# Side-chain edits in a minibinder for molybdenum cofactor guanylyltransferase

The surface covered by this binder spanned helices, strands and connecting loops of the molybdenum cofactor guanylyltransferase from Haemophilus influenzae, mixing charged side chains with nonpolar ones. All structures and binding effects described here were computed, and none was measured.

Target sequence: MTITISAVILAGGKARRMGGQDKGLQILGKQSLIEHVINRLQPQIHQISINTNRNQTEYAKFGFPVFSDELPDFQGPLSGMLTALEKTKSDFILFTPCDTPFFPMNLLDKLKSAVKNDRTLIAYACDEEREHPVFCLMSVQLKEKLRHYLASGERRLLQFMKENGGISVKFTQEEGNFENFNTLDDLKKTVI

Starting binder sequence: SLEEEFSRIAFQLRAVIMQLARAPGDKKLERRFRKLFRKLKKVHRKLKKIADQSSGEAGKGFRRRFHYYNQQYEALETYLKKFLDQ

In silico complex, binder last:
């Protein structure tokens, strides 16, 4: 039961609440949001890529591969996920957003345990408050189903996951948190 | 192992990148990056040779892993050429 896993940080998205600025490049403390994500992800997995549809040169400064969506119109997180599944040579991809810097250090370990059952193709995070589906481990076997789902006009990530037997994996406050940073005020109020 | 060596050096290079972000132009850090990158380049060449000589289903796992080593190598090479050598 040796599965191969690579990771993709999803940095593609409109930052309307940050004045149209690229959210992943906004500074929290002394580092950008994506630098915080990288620092929490690198201890968990070596093979990291960054998905972005703008500022590719700035994201390249972190020394990881950078790729853009194949669909030019920014169709939400599923578009970047589909592009990653189409390009990957791994069995599974771990996805994380770029705006949630304090996620659990055991994220991959717990999600990986959930897919050791040969029939489970998606595991996604939840906490006591809600699901956090962008934090997920997704099988490359779902590439064609995701392509069809998007082609049919559907866009809802959690719906896709539930329709394909996705299971939620619960994380406690002590393991980390899934708070995101959506506004400049969020960045200013946080001391790190 | 050779794969472990690649991963260790790549991690060290990214740590230097983070240090350079806080101290742009630091010549000691730039020299450290270049030295580590030369080591990575040698390891990358050896891994590429193994991947090129592998065949069939027996070599499939290694070729899949080499795909990622090569992507990581190219990203670090881009950093060197675009941000240190300009």
């Amino acid at each position: 039961m040796t599965i191969t896993i690579s990771a993709v940080i999803l940095a593609g998205g409109k930052a309307r609440r940050m004045g149209g600025q690229d959210k992943g490049l906004q500074i929290l403390g002394k580092q950008s949001l994506i630098e915080h994500v990288i620092n929490r992800l690198q201890p968990q997995i070596h093979q990291i890529s960054i998905n972005t549809n703008r500022n590719q040169t700035e994201y390249a400064k972190f020394g990881f591969p950078v790729f853009s969506d194949e669909l030019p119109d920014f169709q939400g997180p599923l578009s970047g996920m589909l592009t990653a599944l189409e390009k990957t040579k791994s069995d599974f991809i771990l996805f994380t957003p770029c705006d949630t810097p304090f996620f659990p250090m055991n994220l991959l370990d717990k999600l990986k345990s959930a897919v050791k059952n040969d029939r489970t193709l998606i595991a996604y995070a939840c906490d006591e408050e809600r699901e956090h589906p962008v934090f997920c481990l997704m099988s490359v076997q779902l590439k064609e189903k995701l392509r069809h789902y998007l082609a049919s006009g559907e866009r809802r990530l959690l719906q896709f996951m539930k329709e394909n037997g996705g299971i939620s994996v619960k994380f406690t406050q002590e393991e980390g948190n899934f708070e995101n940073f959506n506004t400049l005020d969020d960045l200013k109020k946080t001391v790190i | 192992s050779l794969e472990e060596e690649f991963s260790r050096i790549a991690f060290q290079l990214r740590a230097v990148i983070m240090q350079l972000a806080r101290a742009p132009g630091d010549k000691k850090l730039e020299r450290r990056f270049r030295k580590l990158f030369r080591k990575l380049k040698k390891v990358h060449r050896k891994l590429k040779k193994i991947a090129d000589q592998s065949s069939g289903e027996a070599g499939k796992g290694f070729r899949r892993r080499f795909h990622y080593y090569n992507q990581q190598y190219e990203a670090l090479e881009t950093y060197l050429k675009k941000f240190l050598d300009q």

The binder was an 86-residue helical protein that initially could not be placed reliably on the target. Each variant was compared with the parent sequence, meaning the best design up to that point.

## p.Ala21Arg

For the p.Ala21Arg variant, predicted affinity rose sharply relative to the starting sequence. The binder now took up a defined position, with Arg21 of its first helix lying against target Glu35 and Phe62 and forming a salt bridge to the glutamate. Arginine probably suited this spot because it offers both a long stem for packing and a positive tip. The edit was carried forward.

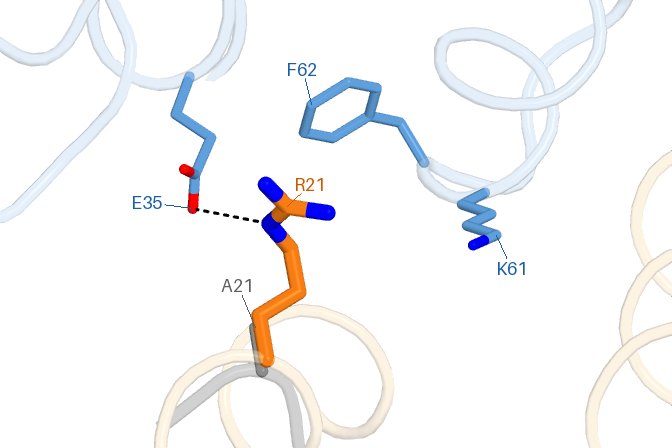
The p.Ala21Arg edit, with the old side chain in gray, the new one in orange, and target Glu35, Lys61 and Phe62 in blue. Each close-up shows one of several predicted models, with close polar atoms joined by dashes; only those that persist from model to model count as bonds in the text.

## p.Met18Tyr

The p.Met18Tyr variant lost a great deal of predicted affinity. In the parent sequence, Met18 on helix 1 nestled among target Glu35, Ile38 and Phe62; with tyrosine, no dependable binding arrangement emerged. A rigid ring may have fitted poorly where flexible methionine could adapt.

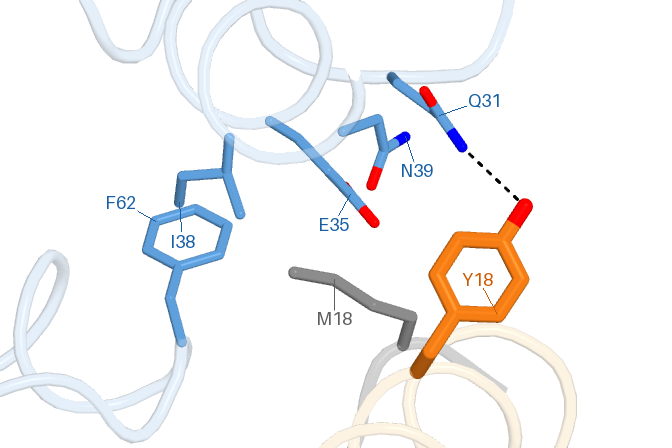
The p.Met18Tyr edit near target Glu35, Ile38 and Phe62.

## p.Phe83Ala

The modelled interaction suffered badly with p.Phe83Ala. Binder Phe83, near the end of helix 3, had covered target Thr57, Ala60 and Lys61, and without its ring the binder's placement became uncertain. A methyl group was presumably too small to cover that stretch of target helix.

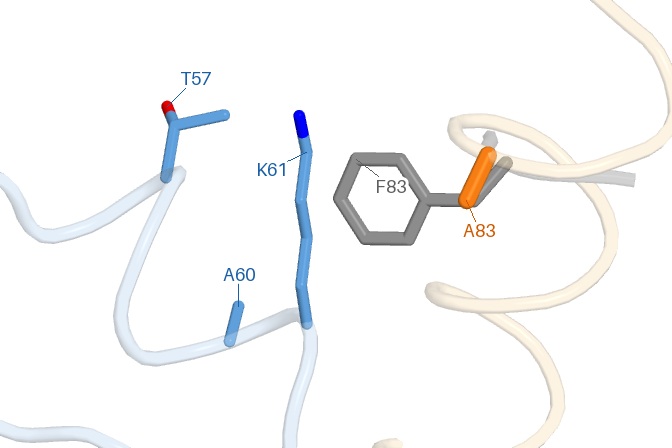
The p.Phe83Ala edit beside target Thr57, Ala60 and Lys61.

## p.Arg14Val

With p.Arg14Val, the computed complex seemed far more loosely bound. Arg14 on binder helix 1 had hydrogen-bonded to the backbone of target Gly63 and leaned on Phe64. The variant had no well-defined position, plausibly because valine's short, branched side chain cannot donate a hydrogen bond.

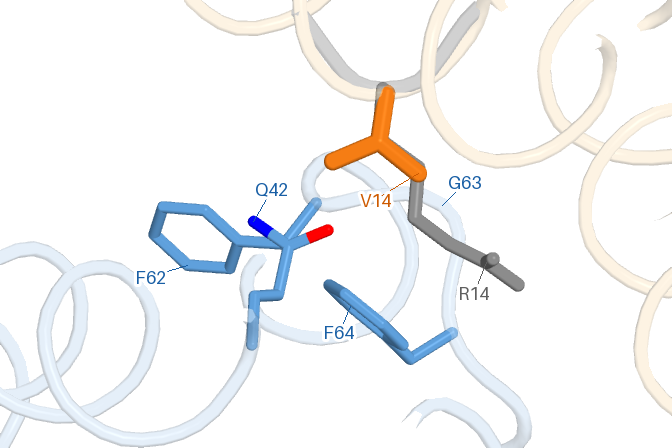
The p.Arg14Val variant laid onto the parent's pose, with target Gln42, Phe62, Gly63 and Phe64.

## p.Arg22Met

The p.Arg22Met substitution greatly reduced predicted affinity. Arg22 on binder helix 1 had formed a salt bridge with target Glu35, whereas methionine rested against target Lys30. Binder Met18 also lost contact with target Phe62, so the cost could have come from the missing charge, the disturbed packing or both.

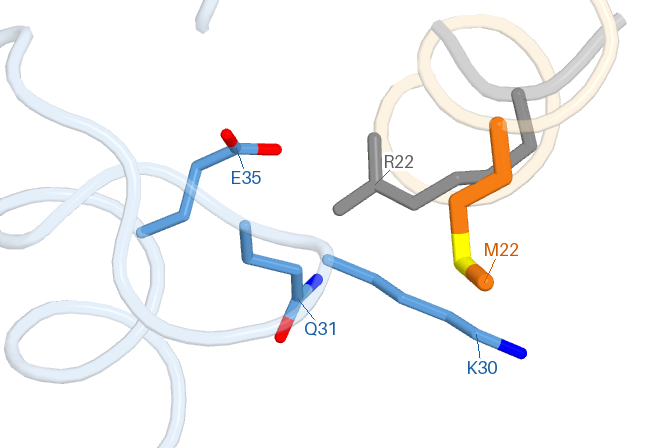
The p.Arg22Met edit near target Lys30, Gln31 and Glu35.

## p.Met18Lys

Carrying p.Met18Lys, the binder was severely impaired in predicted binding. Methionine's packing with target Glu35, Ile38 and Phe62 gave way to an unreliable model. Although lysine is flexible and might have paired with the glutamate, its charge was probably unwelcome beside the nonpolar residues. Together with the tyrosine result, this suggested that both shape and hydrophobicity mattered.

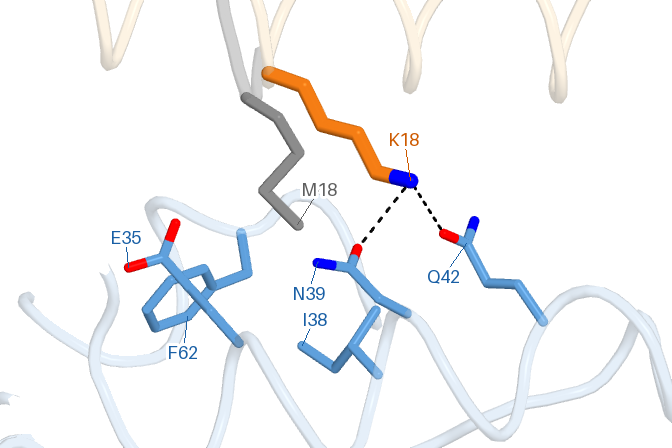
The p.Met18Lys edit among target Glu35, Ile38, Asn39, Gln42 and Phe62.

## p.Tyr68Lys

For the p.Tyr68Lys variant, predicted affinity fell steeply. Tyr68 on binder helix 3 had touched target Ser6, Gln47, Lys89 and Ser90, hydrogen-bonding to Thr88 and to the backbone of Lys89 and Ser90. With lysine, the binder could not be positioned with confidence. Either losing those contacts or placing a positive charge near target Lys89 might have been responsible.

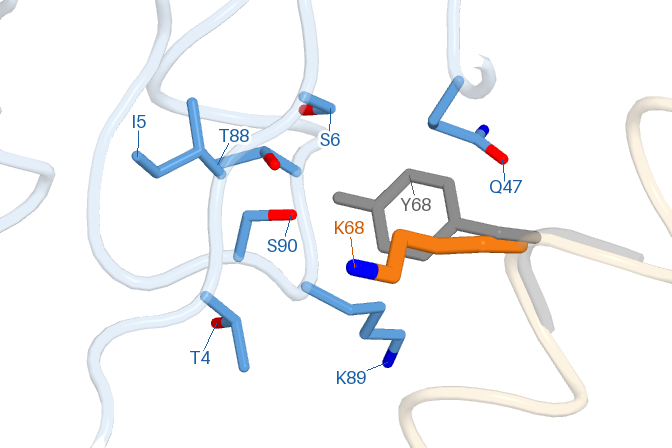
The p.Tyr68Lys edit with target Ser6, Gln47, Thr88, Lys89 and Ser90.

## p.Leu76Ser

The p.Leu76Ser variant lost much of its predicted affinity. Leu76 on binder helix 3 had sat against target Gly63, and serine left the complex poorly defined. Glycine leaves its backbone open to close packing, which a small polar side chain probably could not supply.

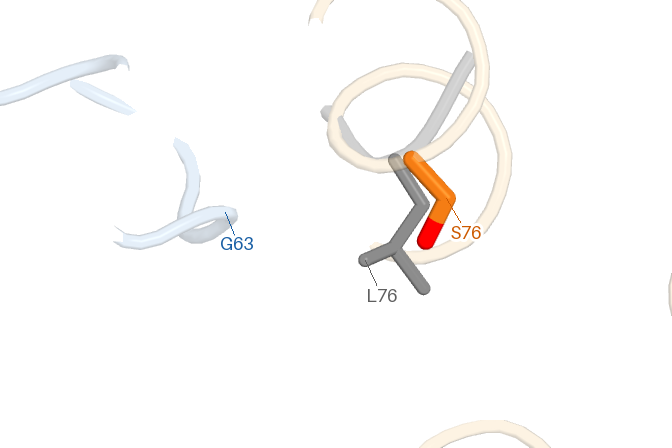
The p.Leu76Ser variant superimposed on the parent's pose beside target Gly63.

## p.Tyr68Gly

The modelled interaction was essentially unaffected by p.Tyr68Gly. Glycine gave up the tyrosine's hydrogen bonds and only grazed target Gln47, but binder Arg14 gained contact with target Gln42, and binder Gln72 with target Gln47. These additions may have compensated. The result also suggested that lysine had been harmful in itself at this position. With no clear gain, the parent sequence kept Tyr68.

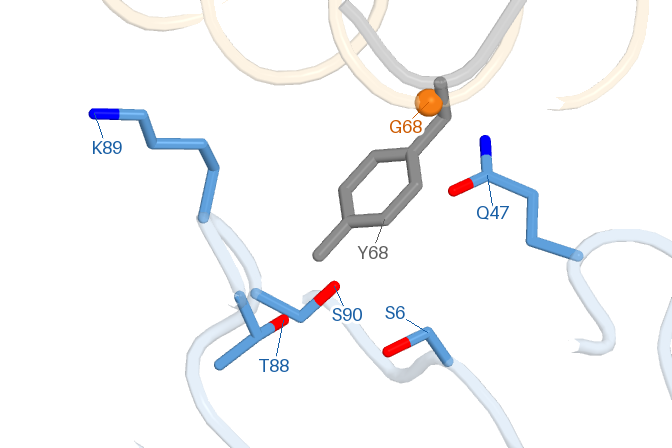
The p.Tyr68Gly edit near target Ser6, Gln47, Thr88, Lys89 and Ser90.

## p.Leu76Tyr

With p.Leu76Tyr, the predicted complex seemed much more loosely bound. Leucine's contact with target Gly63 was replaced by no trustworthy arrangement. Since both serine and the bulkier tyrosine fared poorly, the space appeared to suit a medium-sized nonpolar side chain.

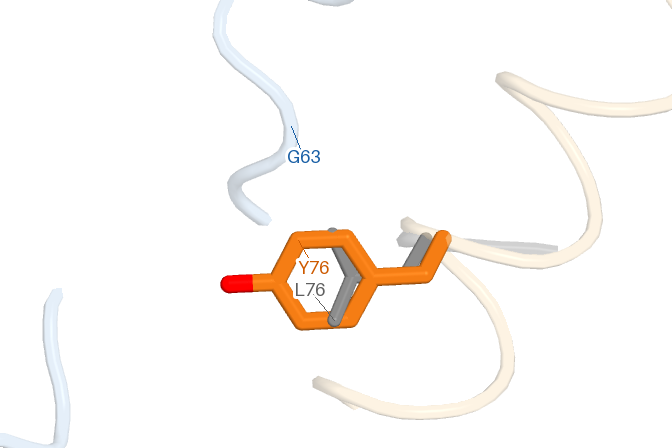
The p.Leu76Tyr variant laid onto the parent's pose beside target Gly63.

## p.Gln71Lys

The p.Gln71Lys substitution strongly reduced computed affinity. At this position on binder helix 3, glutamine and lysine alike merely brushed target Pro65. Binder Tyr68 lost its packing against target Ser90, but glycine had shed that contact without penalty, so the contacts did not explain the drop.

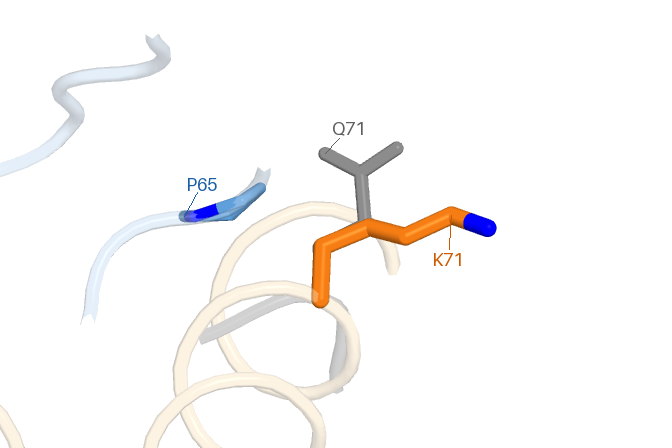
The p.Gln71Lys edit next to target Pro65.

## p.Ser7Asn

Carrying p.Ser7Asn, the binder was greatly improved in predicted binding. Both serine and asparagine, early in helix 1, lay against target His46, while farther along, binder Arg22 lost its salt bridge to target Glu35. The larger amide may have fitted the histidine better, though the contacts gave no clear reason for the gain. Asn7 joined Arg21 in the parent sequence.

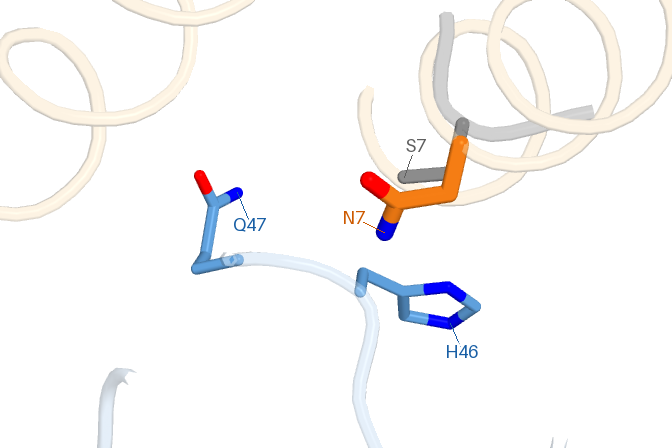
The p.Ser7Asn edit beside target His46 and Gln47.

## p.Leu76Ser alongside Asn7

When p.Leu76Ser was made in the new parent sequence, predicted affinity again fell sharply. Leucine had still rested on target Gly63, and serine again left the binder without a reliable position. Asn7 evidently did not make that packing dispensable.

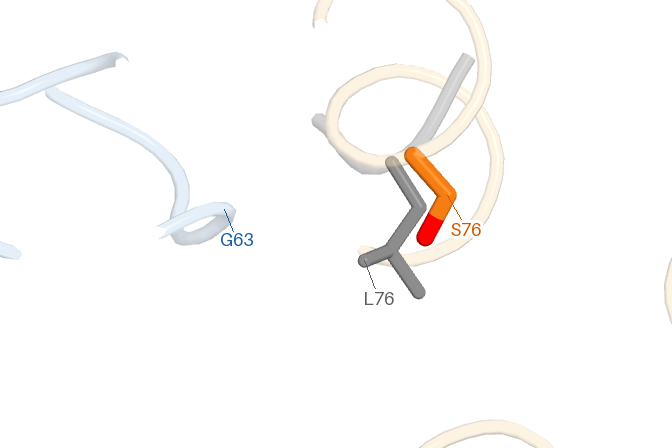
The p.Leu76Ser variant overlaid on the parent's pose, with target Gly63.

## p.Arg21Lys

The p.Arg21Lys variant lost predicted affinity by a wide margin. Lysine preserved the contact with target Phe62 but neither packed against Glu35 nor formed the salt bridge. Positive charge alone thus seemed insufficient, and arginine's longer reach and broad guanidinium group probably let it engage both residues at once.

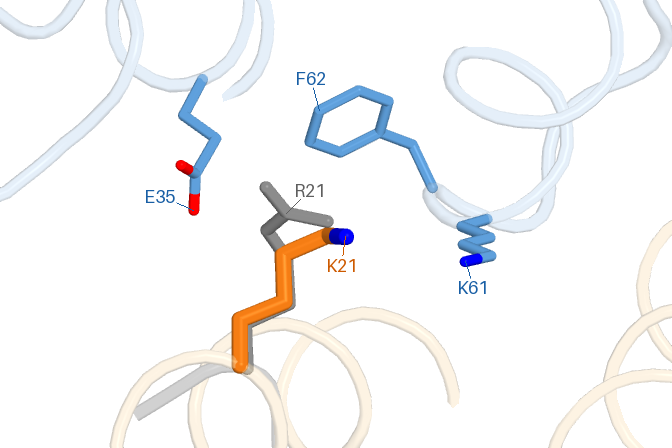
The p.Arg21Lys edit with target Glu35, Lys61 and Phe62.

## p.Tyr68Ala

The computed interaction suffered with p.Tyr68Ala, though less drastically than it had with lysine there. Alanine still touched target Gln47 but lost the packing and backbone hydrogen bonds at Lys89 and Ser90. A new contact between binder Arg64 and target Lys89 apparently did not make up the difference. Glycine had been tolerated in a different parent sequence, so the tyrosine's value may have depended on how the rest of the interface adjusted.

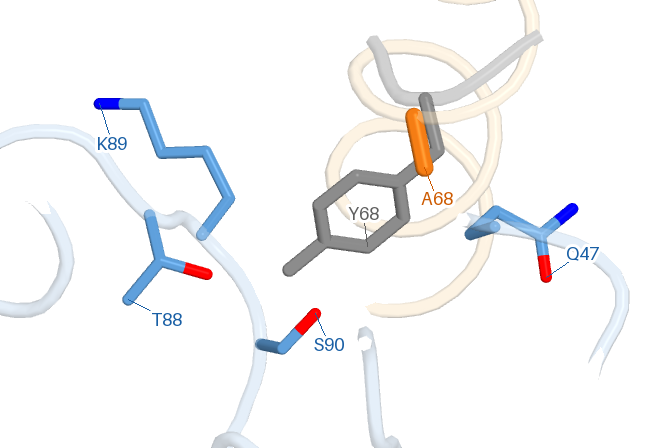
The p.Tyr68Ala edit near target Gln47, Thr88, Lys89 and Ser90.

## p.Arg14His

With p.Arg14His, the modelled complex seemed more tightly bound. Histidine retained the hydrogen bond to the backbone of target Gly63 and the contact with Phe64, and it also packed against Gly63. Unlike valine, its side chain can donate a hydrogen bond, and its compact ring perhaps sat more snugly than arginine. The edit was kept.

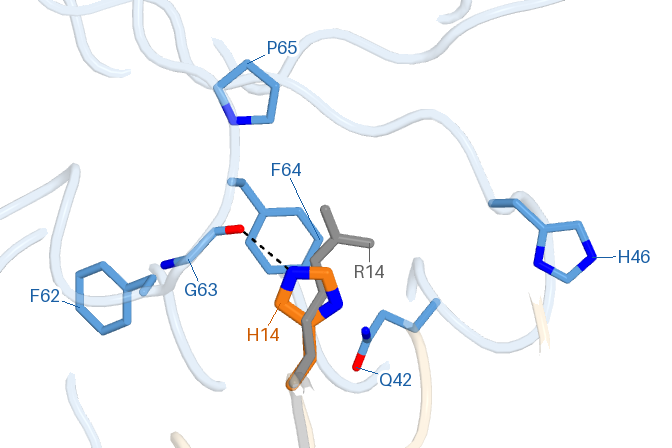
The p.Arg14His edit among target Gln42, His46, Phe62, Gly63, Phe64 and Pro65.

## p.Ser7Asn, p.Arg14His and p.Ala21Arg together

The best design of the series combined these three edits. It ranked far above the start in predicted binding, and its interface was modelled with confidence.

Final binder sequence: SLEEEFNRIAFQLHAVIMQLRRAPGDKKLERRFRKLFRKLKKVHRKLKKIADQSSGEAGKGFRRRFHYYNQQYEALETYLKKFLDQ

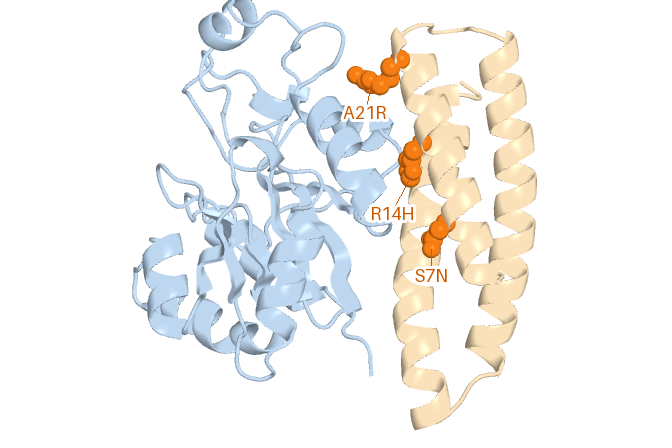
The whole final complex, with the target in pale blue, the binder in pale orange, and side chains that differ from the start as orange spheres.

## What the predictions favored

The favored binder met this target through helices 1 and 3. On helix 1, the predictions preferred arginine at position 21 to span target Glu35 and Phe62, with flexible, nonpolar methionine at 18 against target Ile38 and Phe62. Position 14 did best with histidine, a compact hydrogen-bond donor to the target's Gly63 backbone. Asparagine outranked serine at 7, and arginine outranked methionine at 22 even though its salt bridge did not persist.

On helix 3, the predictions favored medium-sized leucine at 76 over target Gly63, and phenylalanine's broad ring at 83 against target Thr57, Ala60 and Lys61. Tyrosine at 68 hydrogen-bonded to the target loop from Thr88 to Ser90, although glycine matched it in one parent sequence.

The binder changes to avoid were lysine at 18, 21, 68 or 71, tyrosine at 18 or 76, valine at 14, methionine at 22, serine at 76, and alanine at 68 or 83. Overall, the predictions favored closely sized nonpolar side chains, supported by polar groups able to reach the target's Glu35 and its exposed backbone.